Student: How does an antibody grip a mostly helical surface where lysines, arginines and glutamates sit among hydrophobic side chains? The target is a DNA-binding protein from an uncultured Caudovirales phage, and the binder is an Fv.

Target sequence: MISLDAKRIVKRFGGRIELWRRLSANGQHISVKTIEKWMERNSIPSARLLILMDLAKKEKLPLDLDEYTIKSK

Starting design: VH: EVQLVESGGDLVKPGGSLKLSCAASGFTVESYDMSWVRQTPDKRLEWVATISDSSSFIYYPDSVKGRFTISRDNAKNTLYLQMSSLKSEDSAMYYCARESKSYDIPFAYWGQGTLVTVSA VL: DIVMTQSPSSLTVTAGEKVTMSCTSSQSLRDTDDGKDQLTWYQQKPGQPPKVLIYWASTRASGVPDRFTGSGSGTDFTLTISSVQAEDLAVYYCQNLFSYQLTFGGGTKLELK

Predicted starting complex, target first:
Amino acid sequence: MISLDAKRIVKRFGGRIELWRRLSANGQHISVKTIEKWMERNSIPSARLLILMDLAKKEKLPLDLDEYTIKSK
Amino acid sequence: EVQLVESGGDLVKPGGSLKLSCAASGFTVESYDMSWVRQTPDKRLEWVATISDSSSFIYYPDSVKGRFTISRDNAKNTLYLQMSSLKSEDSAMYYCARESKSYDIPFAYWGQGTLVTVSA
Amino acid sequence: DIVMTQSPSSLTVTAGEKVTMSCTSSQSLRDTDDGKDQLTWYQQKPGQPPKVLIYWASTRASGVPDRFTGSGSGTDFTLTISSVQAEDLAVYYCQNLFSYQLTFGGGTKLELK
Repeated sequence: MISLDAKRIVKRFGGRIELWRRLSANGQHISVKTIEKWMERNSIPSARLLILMDLAKKEKLPLDLDEYTIKSK
Repeated sequence: EVQLVESGGDLVKPGGSLKLSCAASGFTVESYDMSWVRQTPDKRLEWVATISDSSSFIYYPDSVKGRFTISRDNAKNTLYLQMSSLKSEDSAMYYCARESKSYDIPFAYWGQGTLVTVSA
Repeated sequence: DIVMTQSPSSLTVTAGEKVTMSCTSSQSLRDTDDGKDQLTWYQQKPGQPPKVLIYWASTRASGVPDRFTGSGSGTDFTLTISSVQAEDLAVYYCQNLFSYQLTFGGGTKLELK
């Protein structure tokens, strides 16, 4: 089973509220509860993950998914 | 059966402090997001604080941030609200609330409330 | 902050009448990931804490009679009681669950003539 360490990704963006503000400013209309579900489930929808990678690239701190990959049996 | 019983409400002077308690039964407080919601004398409802099931996330509205602290004691199965620098606008019935089992409803179960009055 | 506005502030009705009340939000409450409107309706009878009636704008909570219907989406929401009964006399609140600040509407008080 491969999943994402969504908590660490969210923390990298300054926490769930700061990430929610950034996503809203990028035109992503999702609730804070949705971000909390990503963290709980260690899963981010691919469309949202691509936006996070683009945001990180624009801020010159590229998101390396290998650093945030969780493997379980 | 889920039960929530608030206590600790009192008459206090502005600038004072008060600690509210919410004794829970029928579930463990560490398993659910727990919240405080208040109802002011004009019947308006205001969310006041939430502590997540792992205590990893604690939330306050700007109106109480820095003055109120939510906490829980898992051994006593009790939720707390420590209030300080109290103002007259903090006068309200304070309710303890628990989210639904499906997590879709943050205020699915409510206690009967405890009354806080802040008056000179 | 998302501002929740309810209207009217009070209604006086005769038993058996149809009642409609409005809740509007300053921003859309629709989460584009799950497609659900993050809006909850509460009923509060005198001397009691609030009770959930409807969540996700239109889903009735367990035990809520069919006469209660939630509708609307985005920013405009409606609670309808198809035939008011005496036990429905209460204050009704809507609440935003989209933002971290969980704001409530000011309430609509339902009274019997």

Tutor: It has to accommodate both charged and nonpolar groups. All structures and binding effects here are model predictions, not experimental findings. Numbering is sequential along each chain; binder residues carry VH or VL, and unprefixed residues are the target's.

Student: VL D33 touches I30 and T34 and forms a salt bridge with R48. VL F98 lies against W20, H29, I30 and S31, its backbone hydrogen-bonded to V32. Does the VL D33→E, VL F98→W candidate lose affinity?

Tutor: Yes, predicted affinity is lost. No reliable binding geometry emerges. Tryptophan may be too bulky there, but this pair cannot separate the two substitutions.

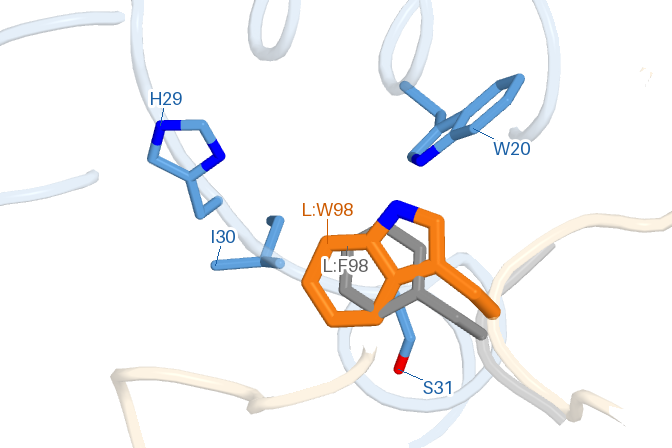
VL F98→W beside W20, H29, I30 and S31, with the old side chain gray, the new one orange and target residues blue. Dashes in these pictures mark polar contacts in a single prediction; the text follows the consensus of the predictions, so the two can differ.

Student: VL S28 rests against H29 and makes a backbone hydrogen bond with it. Does VL S28→N, with VL F98→L at the W20 patch, gain affinity?

Tutor: No, the pair reduces predicted affinity. The binder's placement is again uncertain. Leucine may fit less well than a flat ring, though the asparagine could also contribute.

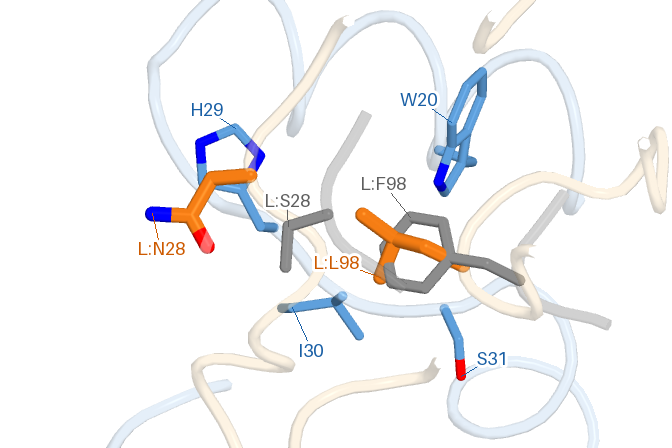
VL F98→L and VL S28→N with W20, H29, I30 and S31.

Student: Does VL D33→E alone, lengthening the partner of R48, weaken the interaction?

Tutor: No, the modelled interaction tightens, and this becomes the running best. Glutamate keeps the salt bridge and the T34 contact, and touches P45 in place of I30. Its extra methylene probably positions the charge more comfortably. That also points to VL F98→W as the first candidate's problem.

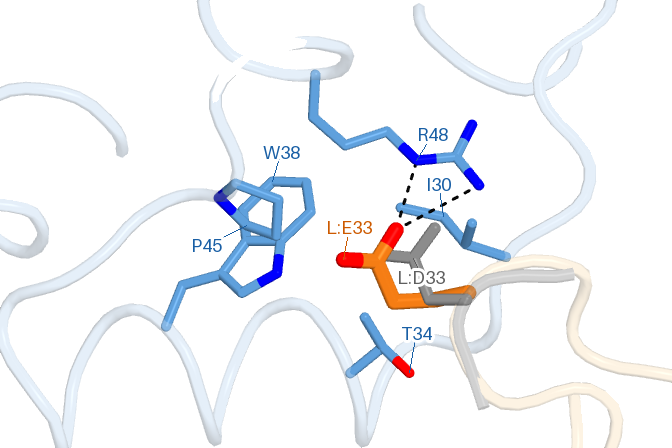
VL D33→E among I30, T34, W38, P45 and R48.

Student: VH D104 pairs with K37, as VL E33 does with R48. Does the VH D104→Y, VL E33→Q candidate lose affinity?

Tutor: Yes, computed affinity falls. Tyrosine lies against K33 and E36, while glutamine touches T34 and hydrogen-bonds to R48. Elsewhere, VL D34 gains a salt bridge to K37 and VH D33 loses one to K33. Removing two acids from beside basic residues plausibly costs attraction.

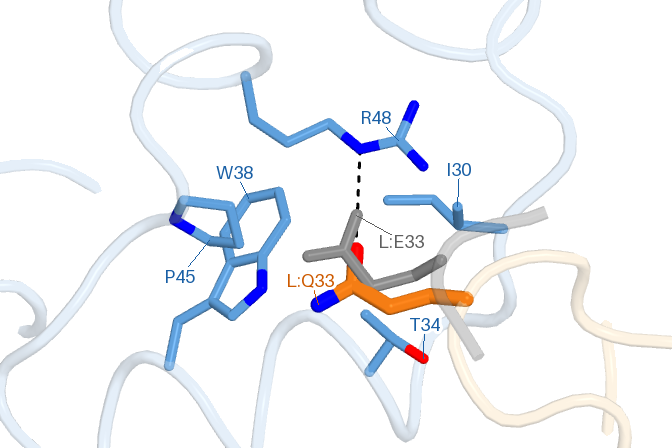
VL E33→Q near T34, P45 and R48.

Student: VL L29 only grazes H29. Is VL L29→N a gain-of-affinity substitution?

Tutor: No, it sharply reduces predicted affinity, leaving no dependable pose. Direct contacts do not explain this; the leucine may support the shape of CDR-L1 from within.

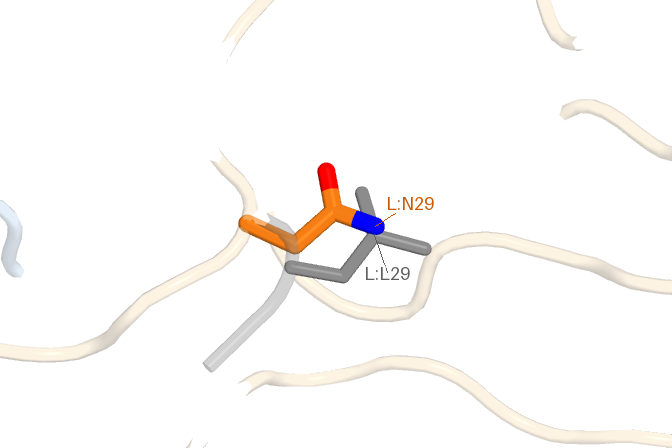
VL L29→N, with no target residue close enough to draw.

Student: VL T32 hydrogen-bonds to R48 and the H29 backbone, and VL Y100 touches I17. Do VL T32→D and VL Y100→E weaken the interaction?

Tutor: No, the modelled interaction is essentially unaffected, so neither is kept. Aspartate preserves the H29 bonds. Glutamate still touches I17 and pairs with R16, but VH Y59 loses its hydrogen bond to R16. Gains and losses may cancel.

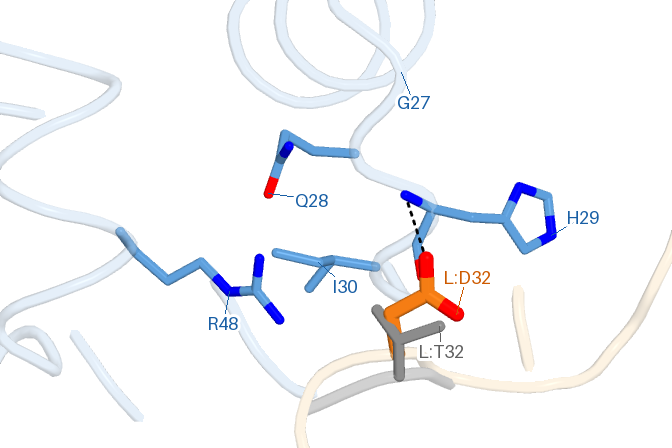
VL T32→D near H29, I30 and R48.

Student: VH F57 leans on R16 and M39, and VL S99 on W20. Does the VH F57→E, VL S99→G candidate lose affinity?

Tutor: No, it gains predicted affinity, and both substitutions join the running best. VH E57 forms a salt bridge with R16, while VL G99 just brushes W20 and V32. VH D33 switches from K33 to R16 and VL E33 gains a hydrogen bond to W38, although hydrogen bonds from VH Y59 to E36 and VL T32 to R48 disappear. Better charge pairing around R16 is a plausible reason, but glycine's flexibility could matter too.

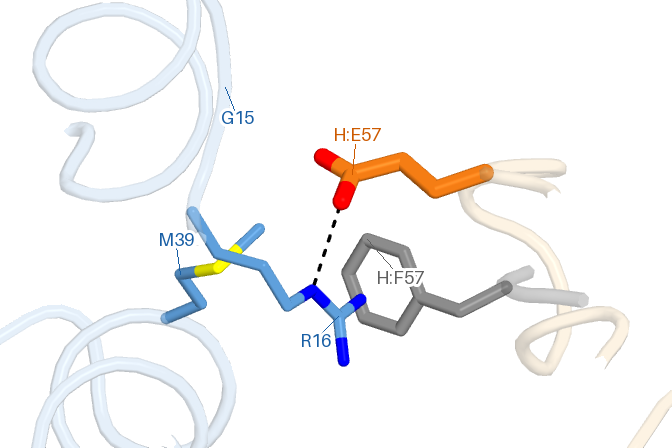
VH F57→E beside G15, R16 and M39.

Student: VH D33 now pairs with R16 but sits near the like-charged E36. Does VH D33→Y, with VL F98→A at the W20 patch, improve affinity?

Tutor: No, predicted affinity drops steeply. There is no trustworthy pose to inspect, but losing a charge partner and a broad packing surface together could explain it.

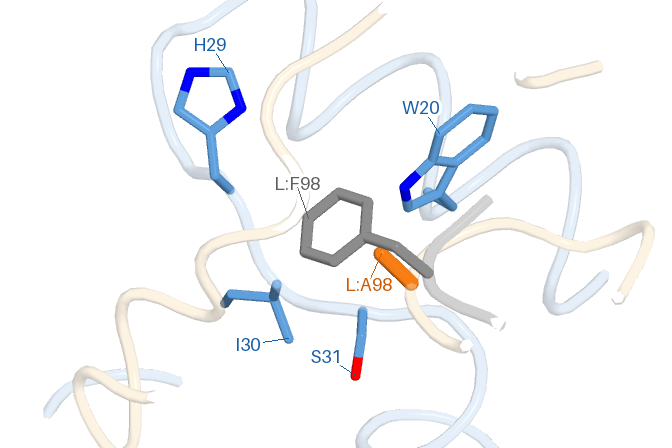
VL F98→A with W20, H29, I30 and S31.

Student: VL D31 nestles against I30 and S31 and hydrogen-bonds to S31 and T34. Does VL D31→W, with VH D104→F at the K37 salt bridge, weaken the interaction?

Tutor: Yes, it greatly weakens the predicted interaction, and no convincing complex forms. Tryptophan cannot accept hydrogen bonds as aspartate does and may crowd the site, though the phenylalanine's share is unknown.

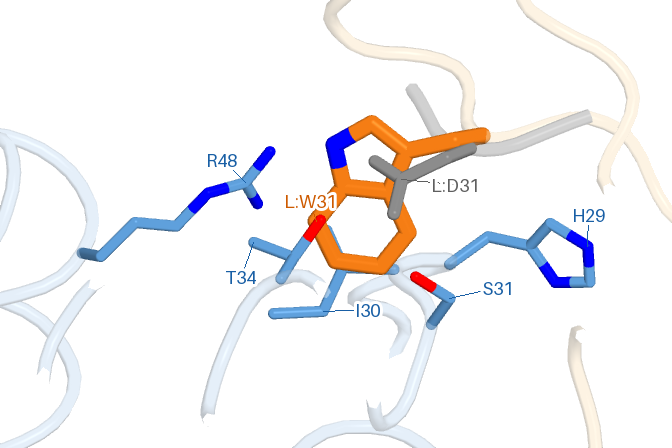
VL D31→W laid onto the earlier design's pose, near I30, S31 and T34.

Student: VL D34 also forms a salt bridge with K37. Does the VL D34→Q candidate lose affinity?

Tutor: Yes, computed affinity is lost. Glutamine hydrogen-bonds to T34, VH S102 gains a backbone hydrogen bond with K37, and VL Q38 and VL L97 meet K33. In this setting, those contacts apparently do not repay the lost charge pair.

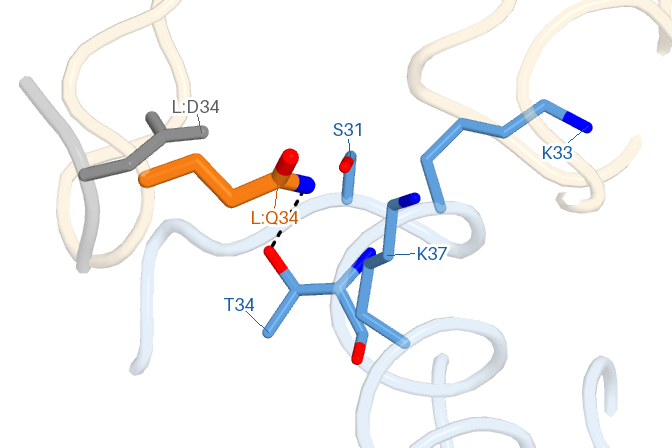
VL D34→Q among S31, K33, T34 and K37.

Student: VL Y100 now touches both I17 and W20. Is VL Y100→F, with VH D104→Y opposite K37, a gain-of-affinity combination?

Tutor: No, it reduces predicted affinity. VH Y104 lies against K37 without a salt bridge, and VL F100 retains only I17. Either substitution could be responsible.

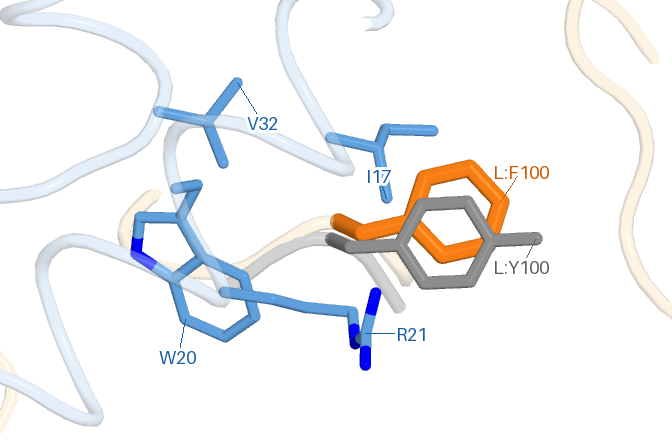
VL Y100→F near I17, W20, R21 and V32.

Student: Does reverting the partner of R16 with VH E57→F, while trimming the ring beside I17 and W20 with VL Y100→A, weaken the interaction?

Tutor: Yes, the modelled interaction weakens. Phenylalanine contacts G15 and M39, and alanine still reaches I17 and W20. The missing R16 salt bridge is a reasonable suspect, but so is alanine's smaller surface.

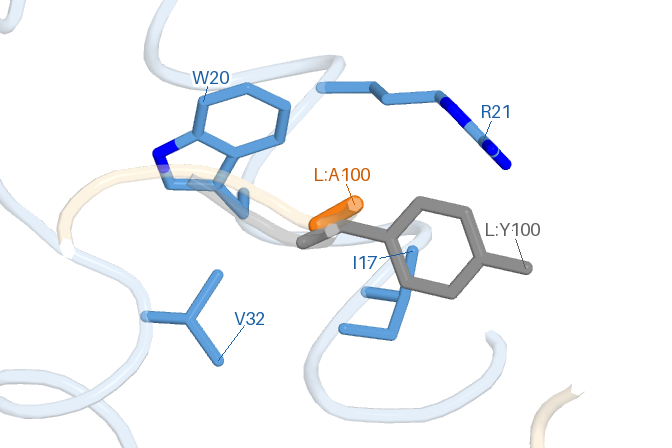
VL Y100→A near I17, W20, R21 and V32.

Student: VH D104→E lengthens the acid paired with K37. Does this candidate lose affinity?

Tutor: No, predicted affinity is preserved, and the running best stays. Glutamate makes no persistent target contact, so that salt bridge seems dispensable. The earlier losses with aromatics here may reflect bulk, overall charge or the accompanying substitutions.

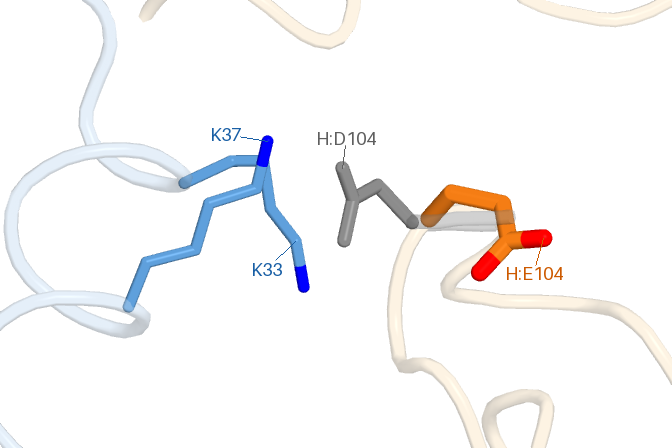
VH D104→E with K33 and K37.

Student: Does VL D31→Q, at the hydrogen bonds to S31 and T34, gain affinity when joined by VL Y100→R beside I17 and W20?

Tutor: No, computed affinity falls a long way, and the pose is unresolved. Glutamine may be too long for those bonds, and arginine brings positive charge toward an already basic surface.

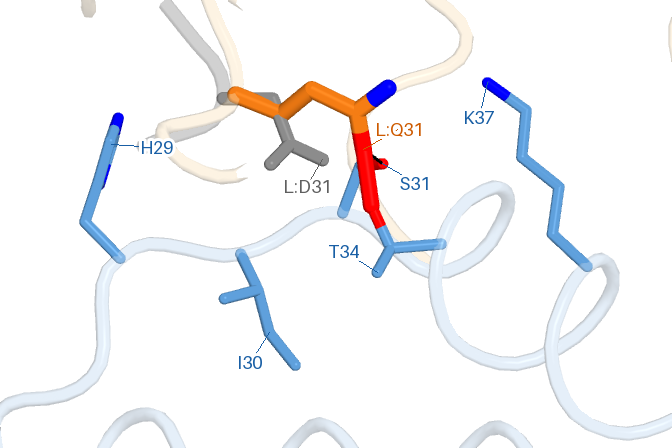
VL D31→Q near I30, S31 and T34.

Student: VH K101 scarcely reaches E40, and VL S28 has its backbone bond with H29. Do VH K101→R and VL S28→R weaken the interaction?

Tutor: No, the predicted interaction is about the same, and neither is carried forward. Both contacts persist, and VL T32 regains its hydrogen bond to R48. A glancing contact and a backbone bond probably ask little of these side chains.

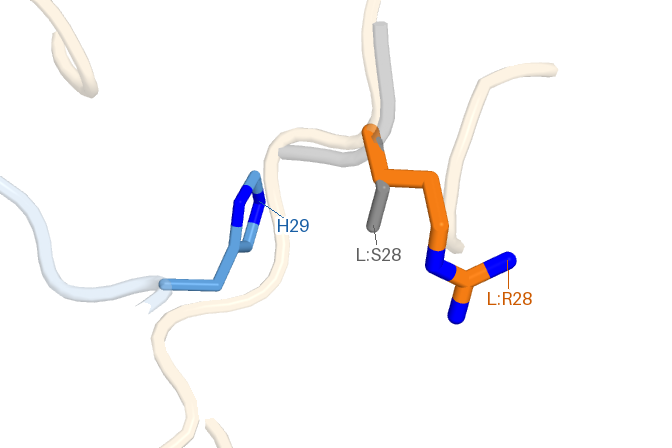
VL S28→R beside H29.

Student: VL L97 lightly brushes S31. Does a candidate combining VL L97→S with VL D34→Q, at the K37 salt bridge, lose affinity?

Tutor: No, it gains predicted affinity and becomes the running best. VL Q34 hydrogen-bonds to T34 and rests on K37, VL S97 meets K33, and VH S102 gains its backbone bond with K37. Since VL D34→Q alone does worse, the serine makes the difference, though it is untested by itself. The two candidates' similar contacts explain little; perhaps the smaller residue lets the loops settle around K33.

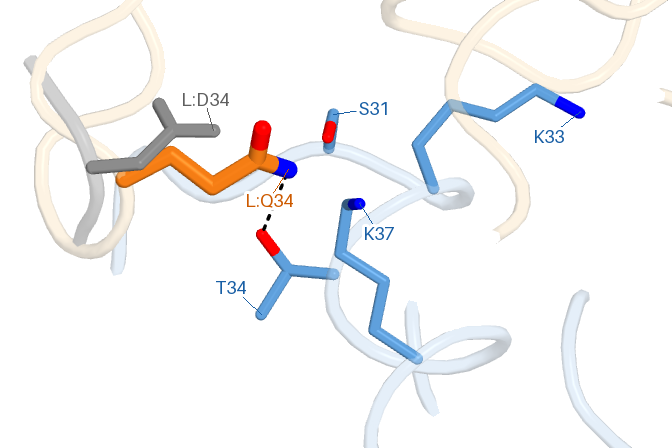
VL D34→Q with S31, K33, T34 and K37.

Student: Which design is best overall?

Tutor: The one carrying VH F57→E, VL D33→E, VL D34→Q, VL L97→S and VL S99→G. It is predicted to bind far better than the start, with a confidently modelled interface.

Final design: VH: EVQLVESGGDLVKPGGSLKLSCAASGFTVESYDMSWVRQTPDKRLEWVATISDSSSEIYYPDSVKGRFTISRDNAKNTLYLQMSSLKSEDSAMYYCARESKSYDIPFAYWGQGTLVTVSA VL: DIVMTQSPSSLTVTAGEKVTMSCTSSQSLRDTEQGKDQLTWYQQKPGQPPKVLIYWASTRASGVPDRFTGSGSGTDFTLTISSVQAEDLAVYYCQNSFGYQLTFGGGTKLELK

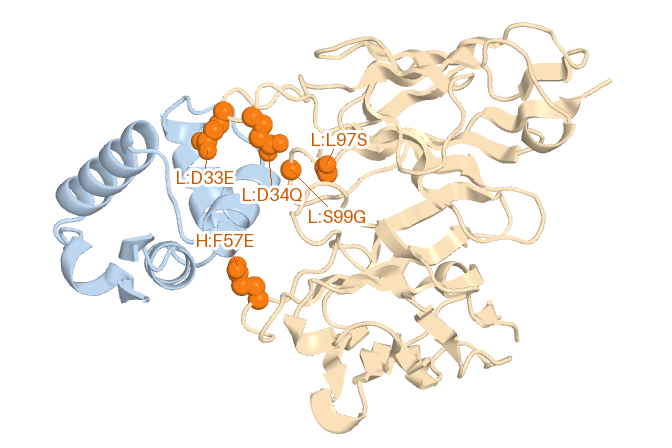
The final complex, with the target pale blue, the binder pale orange and side chains that differ from the start as orange spheres.

Student: What does this target want from a binder?

Tutor: The predictions favor acids facing its basic residues: glutamate at VL 33 for R48 and, on evidence from paired substitutions, at VH 57 for R16. VH D33, VH D53, VH E99 and VH D104 add salt bridges to R16, K7, K33 and K37 respectively, although the last appears optional.

Along H29 to T34, they favor a short hydrogen-bond acceptor, aspartate, at VL 31, with leucine at VL 29 and phenylalanine at VL 98, which also covers W20. Small residues suit VL 97 and VL 99 in the combinations tried, while glutamine at VL 34 is favored only alongside serine at VL 97.

They argue against asparagine at VL 29 and, less cleanly because those substitutions come in pairs, against replacing VL D31 or VL F98, neutralizing VL E33, or putting aromatics at VH 104.